Substitutions in a minibinder against cell division cycle protein 23

Target, cell division cycle protein 23 from Mesangiospermae: MGMPFYALYYFKKSSYLQPNDARLWIAMAQCYESDPLQMIEEAIKCYERAANSNDTEGIALHQLAKLHGMLGQSEEAAFYYKKDLERMEVEERQGQNFVEALLFLAKHYRSIGRFEEAEHYCTRLLDYTGPEKETAKNILQGLKRAQSGFPSMDIDHFAL

Starting minibinder: SGAERRLRRGLRGLERQFRRVKALYEDPESDPDDVIAAFEALFAAFERVLGEFMREHARAGTRELGQAFVSLMRQIFDVEDAAMERYRRLKAAQ

A model of the two together, with the target as the first chain:
Amino acid sequence: MGMPFYALYYFKKSSYLQPNDARLWIAMAQCYESDPLQMIEEAIKCYERAANSNDTEGIALHQLAKLHGMLGQSEEAAFYYKKDLERMEVEERQGQNFVEALLFLAKHYRSIGRFEEAEHYCTRLLDYTGPEKETAKNILQGLKRAQSGFPSMDIDHFAL
Amino acid sequence: SGAERRLRRGLRGLERQFRRVKALYEDPESDPDDVIAAFEALFAAFERVLGEFMREHARAGTRELGQAFVSLMRQIFDVEDAAMERYRRLKAAQ
């Protein structure tokens, strides 16, 4: 764990020669956020630089979303989760990171009262097996009860 | 601890040397070659302190001490980058 000092020294030198290498910026970010340092703001800056480079794996967007979520910056986390979802859809890479993004966005929009957006992300989660599907079902049930509890247009209360 | 005190002493010495090198760079009467030589000496000192941190920090250092060292590293690189850019422009104009 004394390695982050030496690693940062050499990654910084390398970044002057290859400033658009996303993997260098990701490696620096990981050093900054490592247990010996926990310099989260510096890690975010490095991940932002990586996201503006050719990050074909999408590591930077996903980590930016997670770090902002960890800092309680839900609007910023949602922004990066949405960008990462868009990237994963275009690249047809819909694994665990995709599910994580959907779940965060569902919870985020529920928490700020944007129930149509929350329902959208929950519905997409129903296509996946695992605990996230059950969480999505519970959120959807809560949203339907909340909609029934608000004054609704005319006859929805009786028909549905 | 003795190791922690050595790390802090090394860091403080490096900070003082960096401050002097930065002042030399910012002085318009400085000889550009002297500024470059001062940075070379600064990086030699930096590498010695880096070696101490690599050997001792995981065992005897603190997170705050590691953060201070890495922040100083970044500052040194930022000023050195500016100094080298200015130096290259001065030499190209000659």

All structures and binding changes were predicted computationally, not measured.

Design 1. p.Leu50Glu + p.Arg63Ile + p.Gln67Tyr was expected to weaken binding greatly relative to the starting minibinder, the current lead. Leu50 had rested against target Phe5, Tyr6 and Tyr9, while Arg63 and Gln67 had hydrogen-bonded to the target backbone at Asp35 and Leu37, respectively. No reliable pose emerged, perhaps because a charge was placed among aromatic rings.

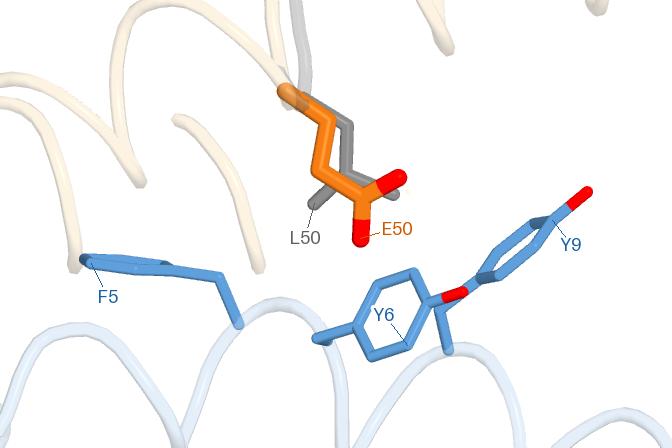
Binder p.Leu50Glu (old side chain gray, new orange), overlaid on the lead's pose, with target Phe5, Tyr6 and Tyr9 (blue). Each close-up shows one of several predicted models, with close polar atoms joined by dashes; the discussion ignores those that don't recur across predictions.

Design 2. In the prediction, p.Arg63Glu + p.Phe69Arg + p.Met73Glu seemed highly unfavorable to binding when placed in the current lead. Phe69 had contacted target Phe5, and Met73 target Leu8 and Tyr9. Both became charged, while position 63 turned acidic near target Asp35. Any of these could explain why the binder was not placed with confidence.

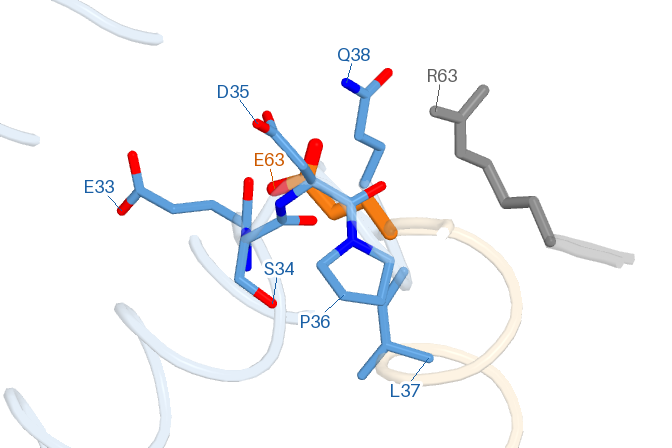
Binder p.Arg63Glu, overlaid on the lead's pose, with target Asp35, Leu37 and Gln38.

Design 3. Summary for p.Phe53Arg + p.His57Glu + p.Gly66Arg: a large predicted setback. Phe53 and His57 had lain against target Phe5, which Gly66 only grazed. The new arrangement was uncertain, but surrounding a nonpolar ring with charges was probably costly.

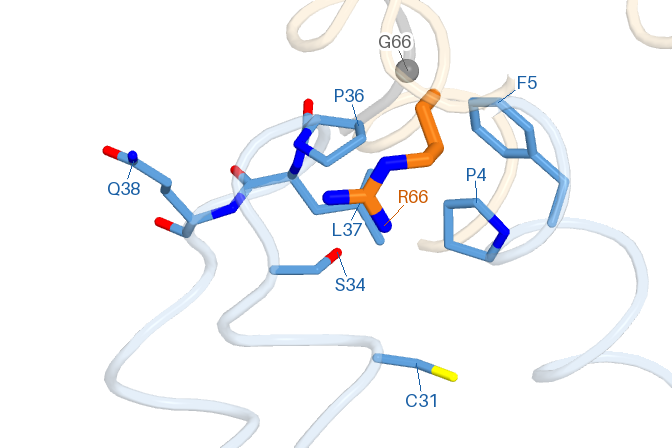
Binder p.Gly66Arg, overlaid on the lead's pose, with target Phe5, Pro36 and Leu37.

Design 4. Should p.Arg63Phe + p.Val70Gln + p.Phe77His be made, recognition of the target was predicted to deteriorate sharply. Val70 had nestled among target Phe5, Leu8, Tyr32, Leu37 and Met39, and Phe77 had spanned target Tyr9, Lys12, Lys13 and Tyr16. More polar replacements may have suited these sites poorly, and Phe63 could not reproduce the arginine's hydrogen bond. No dependable complex was obtained.

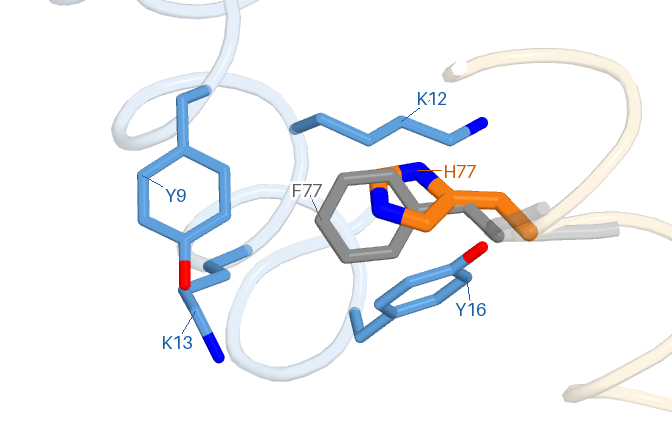
Binder p.Phe77His, overlaid on the lead's pose, with target Tyr9, Lys12, Lys13 and Tyr16.

Design 5. p.Phe53Pro was expected to weaken binding severely, leaving the pose unresolved. Proline removed an aromatic partner of target Phe5 and, lacking a backbone amide hydrogen, may also have distorted the binder's second helix.

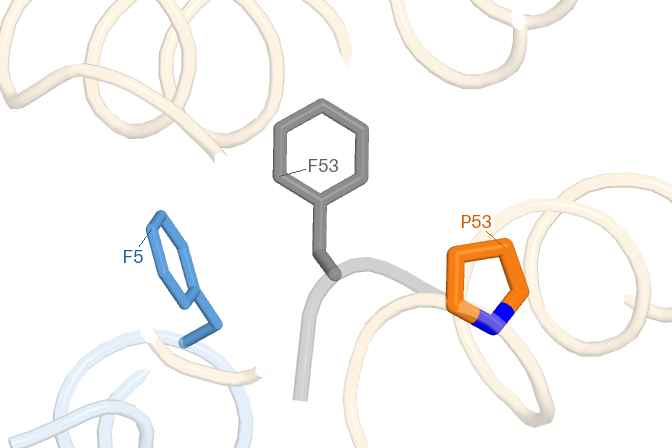
Binder p.Phe53Pro, overlaid on the lead's pose, with target Phe5.

Design 6. Modelled in the current lead, p.Phe69Leu + p.Ser71Met + p.Phe77Tyr seemed strongly unfavorable to binding. The substitutions shrank a neighbor of target Phe5, lengthened a residue that had brushed target Met39, and added a hydroxyl to the ring lying between target Tyr9 and Tyr16. No trustworthy pose resulted, and this design could not separate their effects.

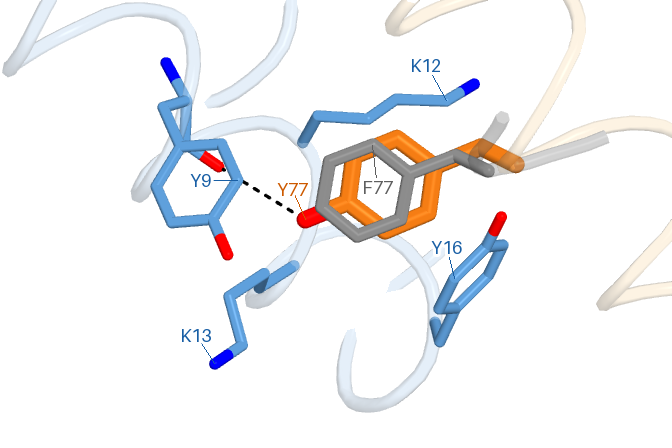
Binder p.Phe77Tyr with target Tyr9, Lys12, Lys13 and Tyr16.

Design 7. Summary for p.Met73Leu: a major computed setback. Met73, on the third helix, had fitted against target Leu8 and Tyr9, whereas the variant had no well-defined placement. Since leucine is also hydrophobic, the site may depend on methionine's reach and flexible, unbranched shape.

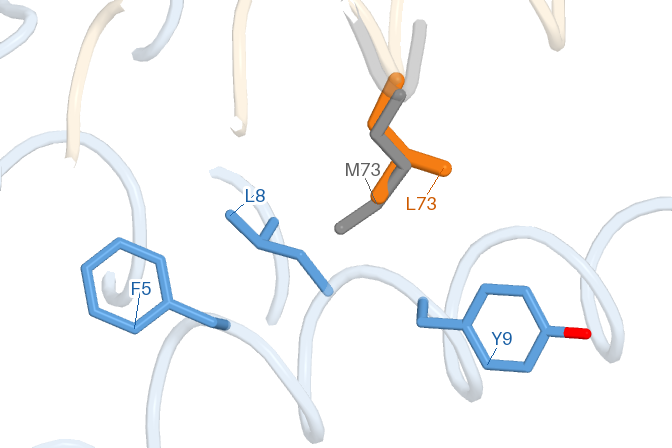
Binder p.Met73Leu with target Phe5, Leu8 and Tyr9.

Design 8. With p.Phe69Val + p.Met73Val + p.Asp78Phe, recognition was predicted to deteriorate greatly. The short valines probably could not fill the space beside target Phe5, Leu8 and Tyr9, although the pose was too uncertain to confirm this. Asp78 had only skimmed target Lys12 and Tyr16.

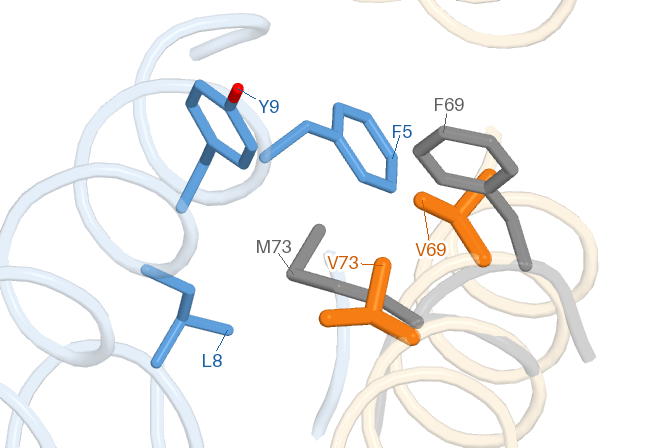
Binder p.Phe69Val + p.Met73Val, overlaid on the lead's pose, with target Phe5, Leu8 and Tyr9.

Design 9. p.Leu50Phe + p.Met54Val + p.Asp78Glu was expected to make binding much weaker, and gave no reliable complex. Phe50 may have crowded the target rings that accommodated leucine, while Val54 may have fallen short of target Tyr6, which methionine had reached. Glu78 preserved the charge at a marginal contact.

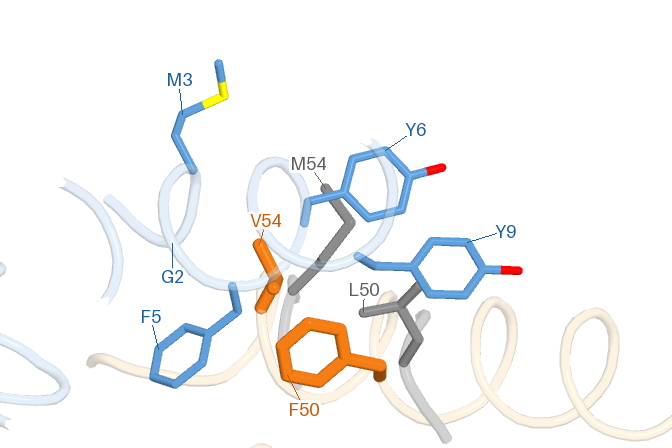
Binder p.Leu50Phe + p.Met54Val with target Met3, Phe5, Tyr6 and Tyr9.

Design 10. As computed, p.Gly66Leu seemed unfavorable to binding, though less so than the preceding substitutions. Glycine had made glancing contact with target Phe5 and Leu37. The variant's position was uncertain, but leucine may have been too bulky for that gap.

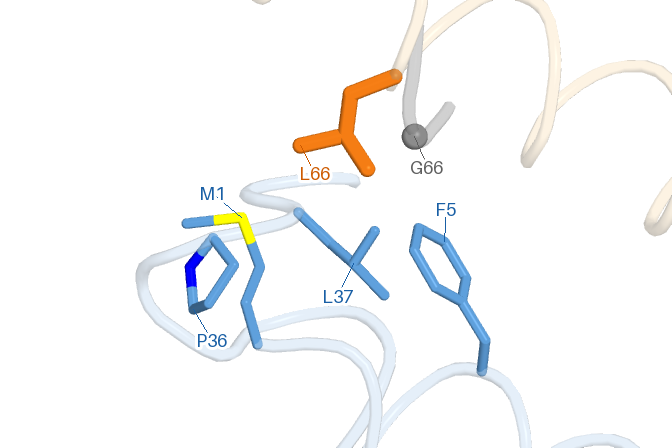
Binder p.Gly66Leu with target Phe5, Pro36 and Leu37.

Design 11. Summary for p.Arg63Met: a roughly neutral change in predicted binding. Met63 still touched target Gln38 but lost the contact with target Leu37 and the hydrogen bond to the Asp35 backbone. Binder Met54 gained a contact with target Met3. The hydrogen bond thus appeared dispensable or compensated, and the starting minibinder remained the current lead.

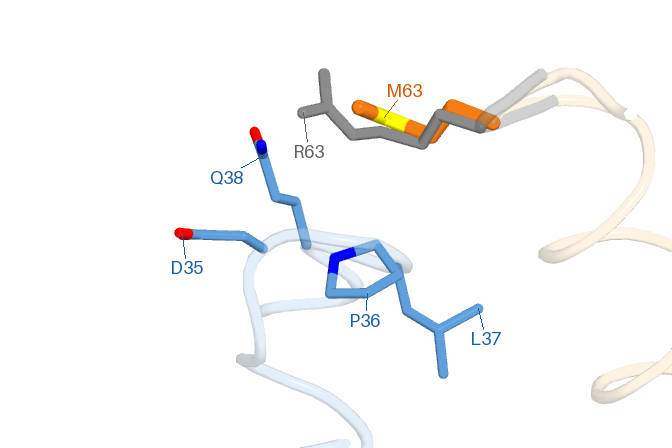
Binder p.Arg63Met with target Asp35, Leu37 and Gln38.

Design 12. Should p.Met54Val + p.Gln67Leu + p.Arg74Tyr be made, recognition was expected to deteriorate steeply. Tyr74 removed a positive charge near target Lys45, but Leu67 could not keep the hydrogen bond to target Leu37, and Val54 offered less reach toward target Tyr6. These costs may have outweighed any relief of repulsion, though the pose was unresolved.

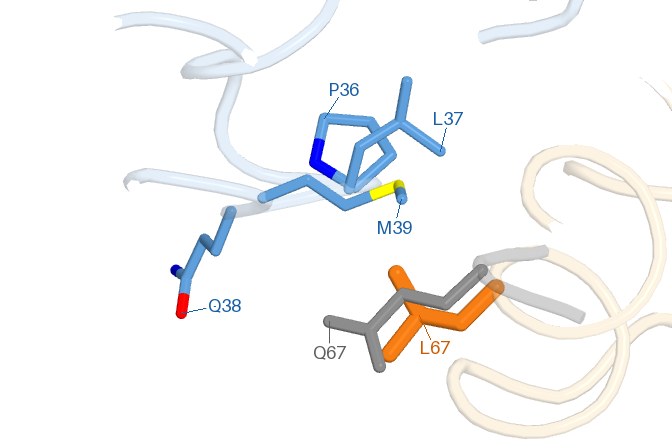
Binder p.Gln67Leu with target Leu37, Gln38 and Met39.

Design 13. p.Phe69Leu alone was expected to weaken binding greatly, with no credible placement on the target. Target Phe5 apparently needed the size or aromatic surface of Phe69. This substitution could have sufficed for the outcome of design 6.

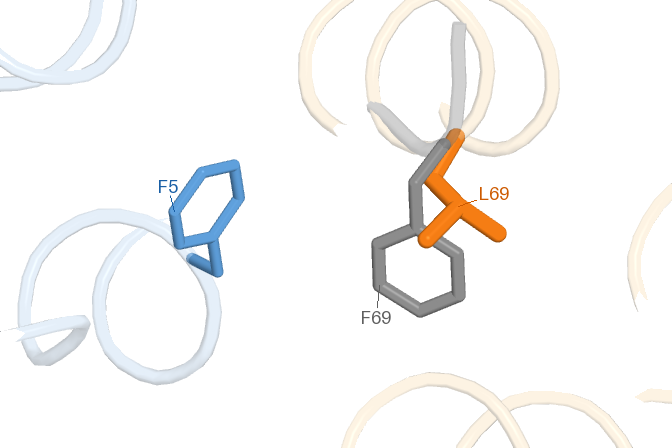
Binder p.Phe69Leu with target Phe5.

Design 14. Placed in the current lead, p.Met54Glu seemed favorable to predicted binding. Met54 had contacted only target Tyr6, whereas Glu54 lay against target Met3, Phe5 and Tyr6 and hydrogen-bonded to the backbone of the last two. These sit at the start of a target helix, where backbone amides lack partners, so the carboxylate probably acted as a helix cap. This design became the current lead.

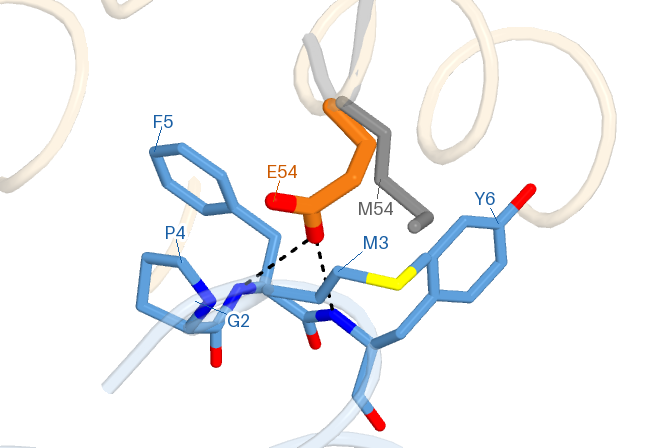
Binder p.Met54Glu with target Met3, Pro4, Phe5 and Tyr6.

Design 15. Summary for p.Ala41Glu + p.Arg74Ile + p.Phe77Leu: a predicted improvement. In the current lead, Arg74 had formed a salt bridge with target Glu42; Ile74 instead leaned on target Lys12. Leu77 kept the phenylalanine's partners, including a backbone hydrogen bond to target Tyr16, while position 41 still made no lasting target contact. Binder Asp78 gained a salt bridge with target Lys12 and a backbone hydrogen bond to Tyr16, and binder Glu80 paired with target Lys13. Binder Glu47 lost its hydrogen bond and packing with target Tyr9. Smaller side chains may have let the acids approach the lysines, but no single substitution could be credited. All three were carried forward into the current lead.

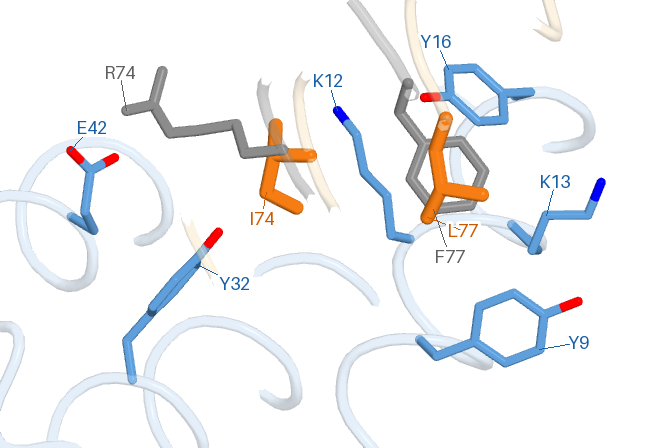
Binder p.Arg74Ile + p.Phe77Leu with target Tyr9, Lys12, Lys13, Tyr16 and Glu42.

Design 16. With p.Phe69Leu + p.Glu80Met + p.Asp81Gln, recognition was predicted to deteriorate sharply. Leu69 scarcely reached target Phe5, Met80 lost the salt bridge to target Lys13, and Gln81 stayed against target Tyr16. Binder Glu47 regained its hydrogen bond to target Tyr9, and binder His57 exchanged target Pro36 for Met3. The outcome echoed design 13, so the cost of the lost salt bridge remained unknown.

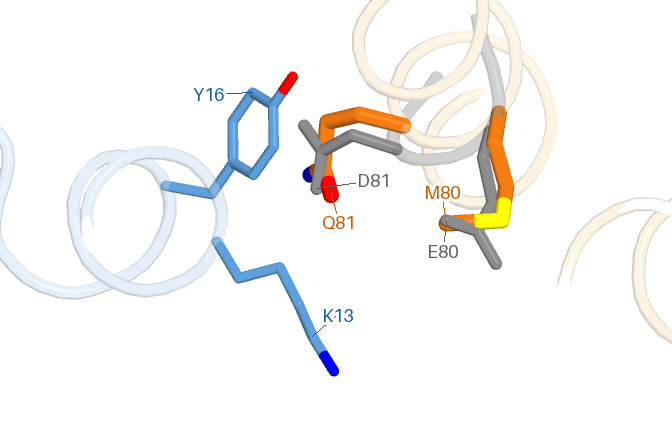
Binder p.Glu80Met + p.Asp81Gln with target Lys13 and Tyr16.

Design 17. p.Gly66Ser was expected to leave binding about as it was, and was not retained. Serine made fuller contact with target Phe5 than glycine had, without evident benefit. Together with design 10, this suggested room for only a small side chain.

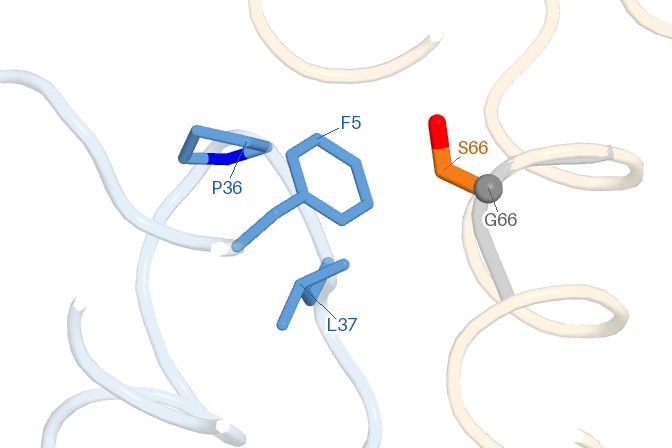
Binder p.Gly66Ser with target Phe5, Pro36 and Leu37.

Design 15 was the best overall. It carried p.Ala41Glu + p.Met54Glu + p.Arg74Ile + p.Phe77Leu, had a confidently modelled interface, and was predicted to bind far better than the starting minibinder.

Final minibinder: SGAERRLRRGLRGLERQFRRVKALYEDPESDPDDVIAAFEELFAAFERVLGEFEREHARAGTRELGQAFVSLMIQILDVEDAAMERYRRLKAAQ

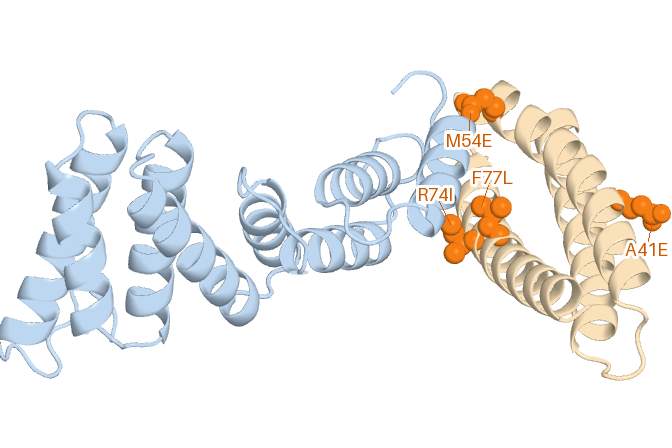
The final complex, with the target pale blue, the binder pale orange and side chains differing from the start as orange spheres.

The predictions favored a hydrophobic center on the binder's second and third helices, with Phe43, Phe46, Leu50, Phe53, Phe69, Val70 and Met73 covering target Phe5, Tyr6, Leu8 and Tyr9. Shape appeared to matter, since even leucine could not replace Phe69 or Met73. At one edge, they favored glutamate at 54, bonded to the backbone at the start of the target helix. At the other, they favored a combination of aliphatic residues at 74 and 77 with acids at 78 and 80 facing target Lys12 and Lys13. Binder Arg63 and Gln67 engaged the target loop from Asp35 to Met39, although position 63 tolerated methionine. The predictions argued against proline at 53, bulk at 66 and, on evidence from combined substitutions only, charged or polar side chains in the hydrophobic center.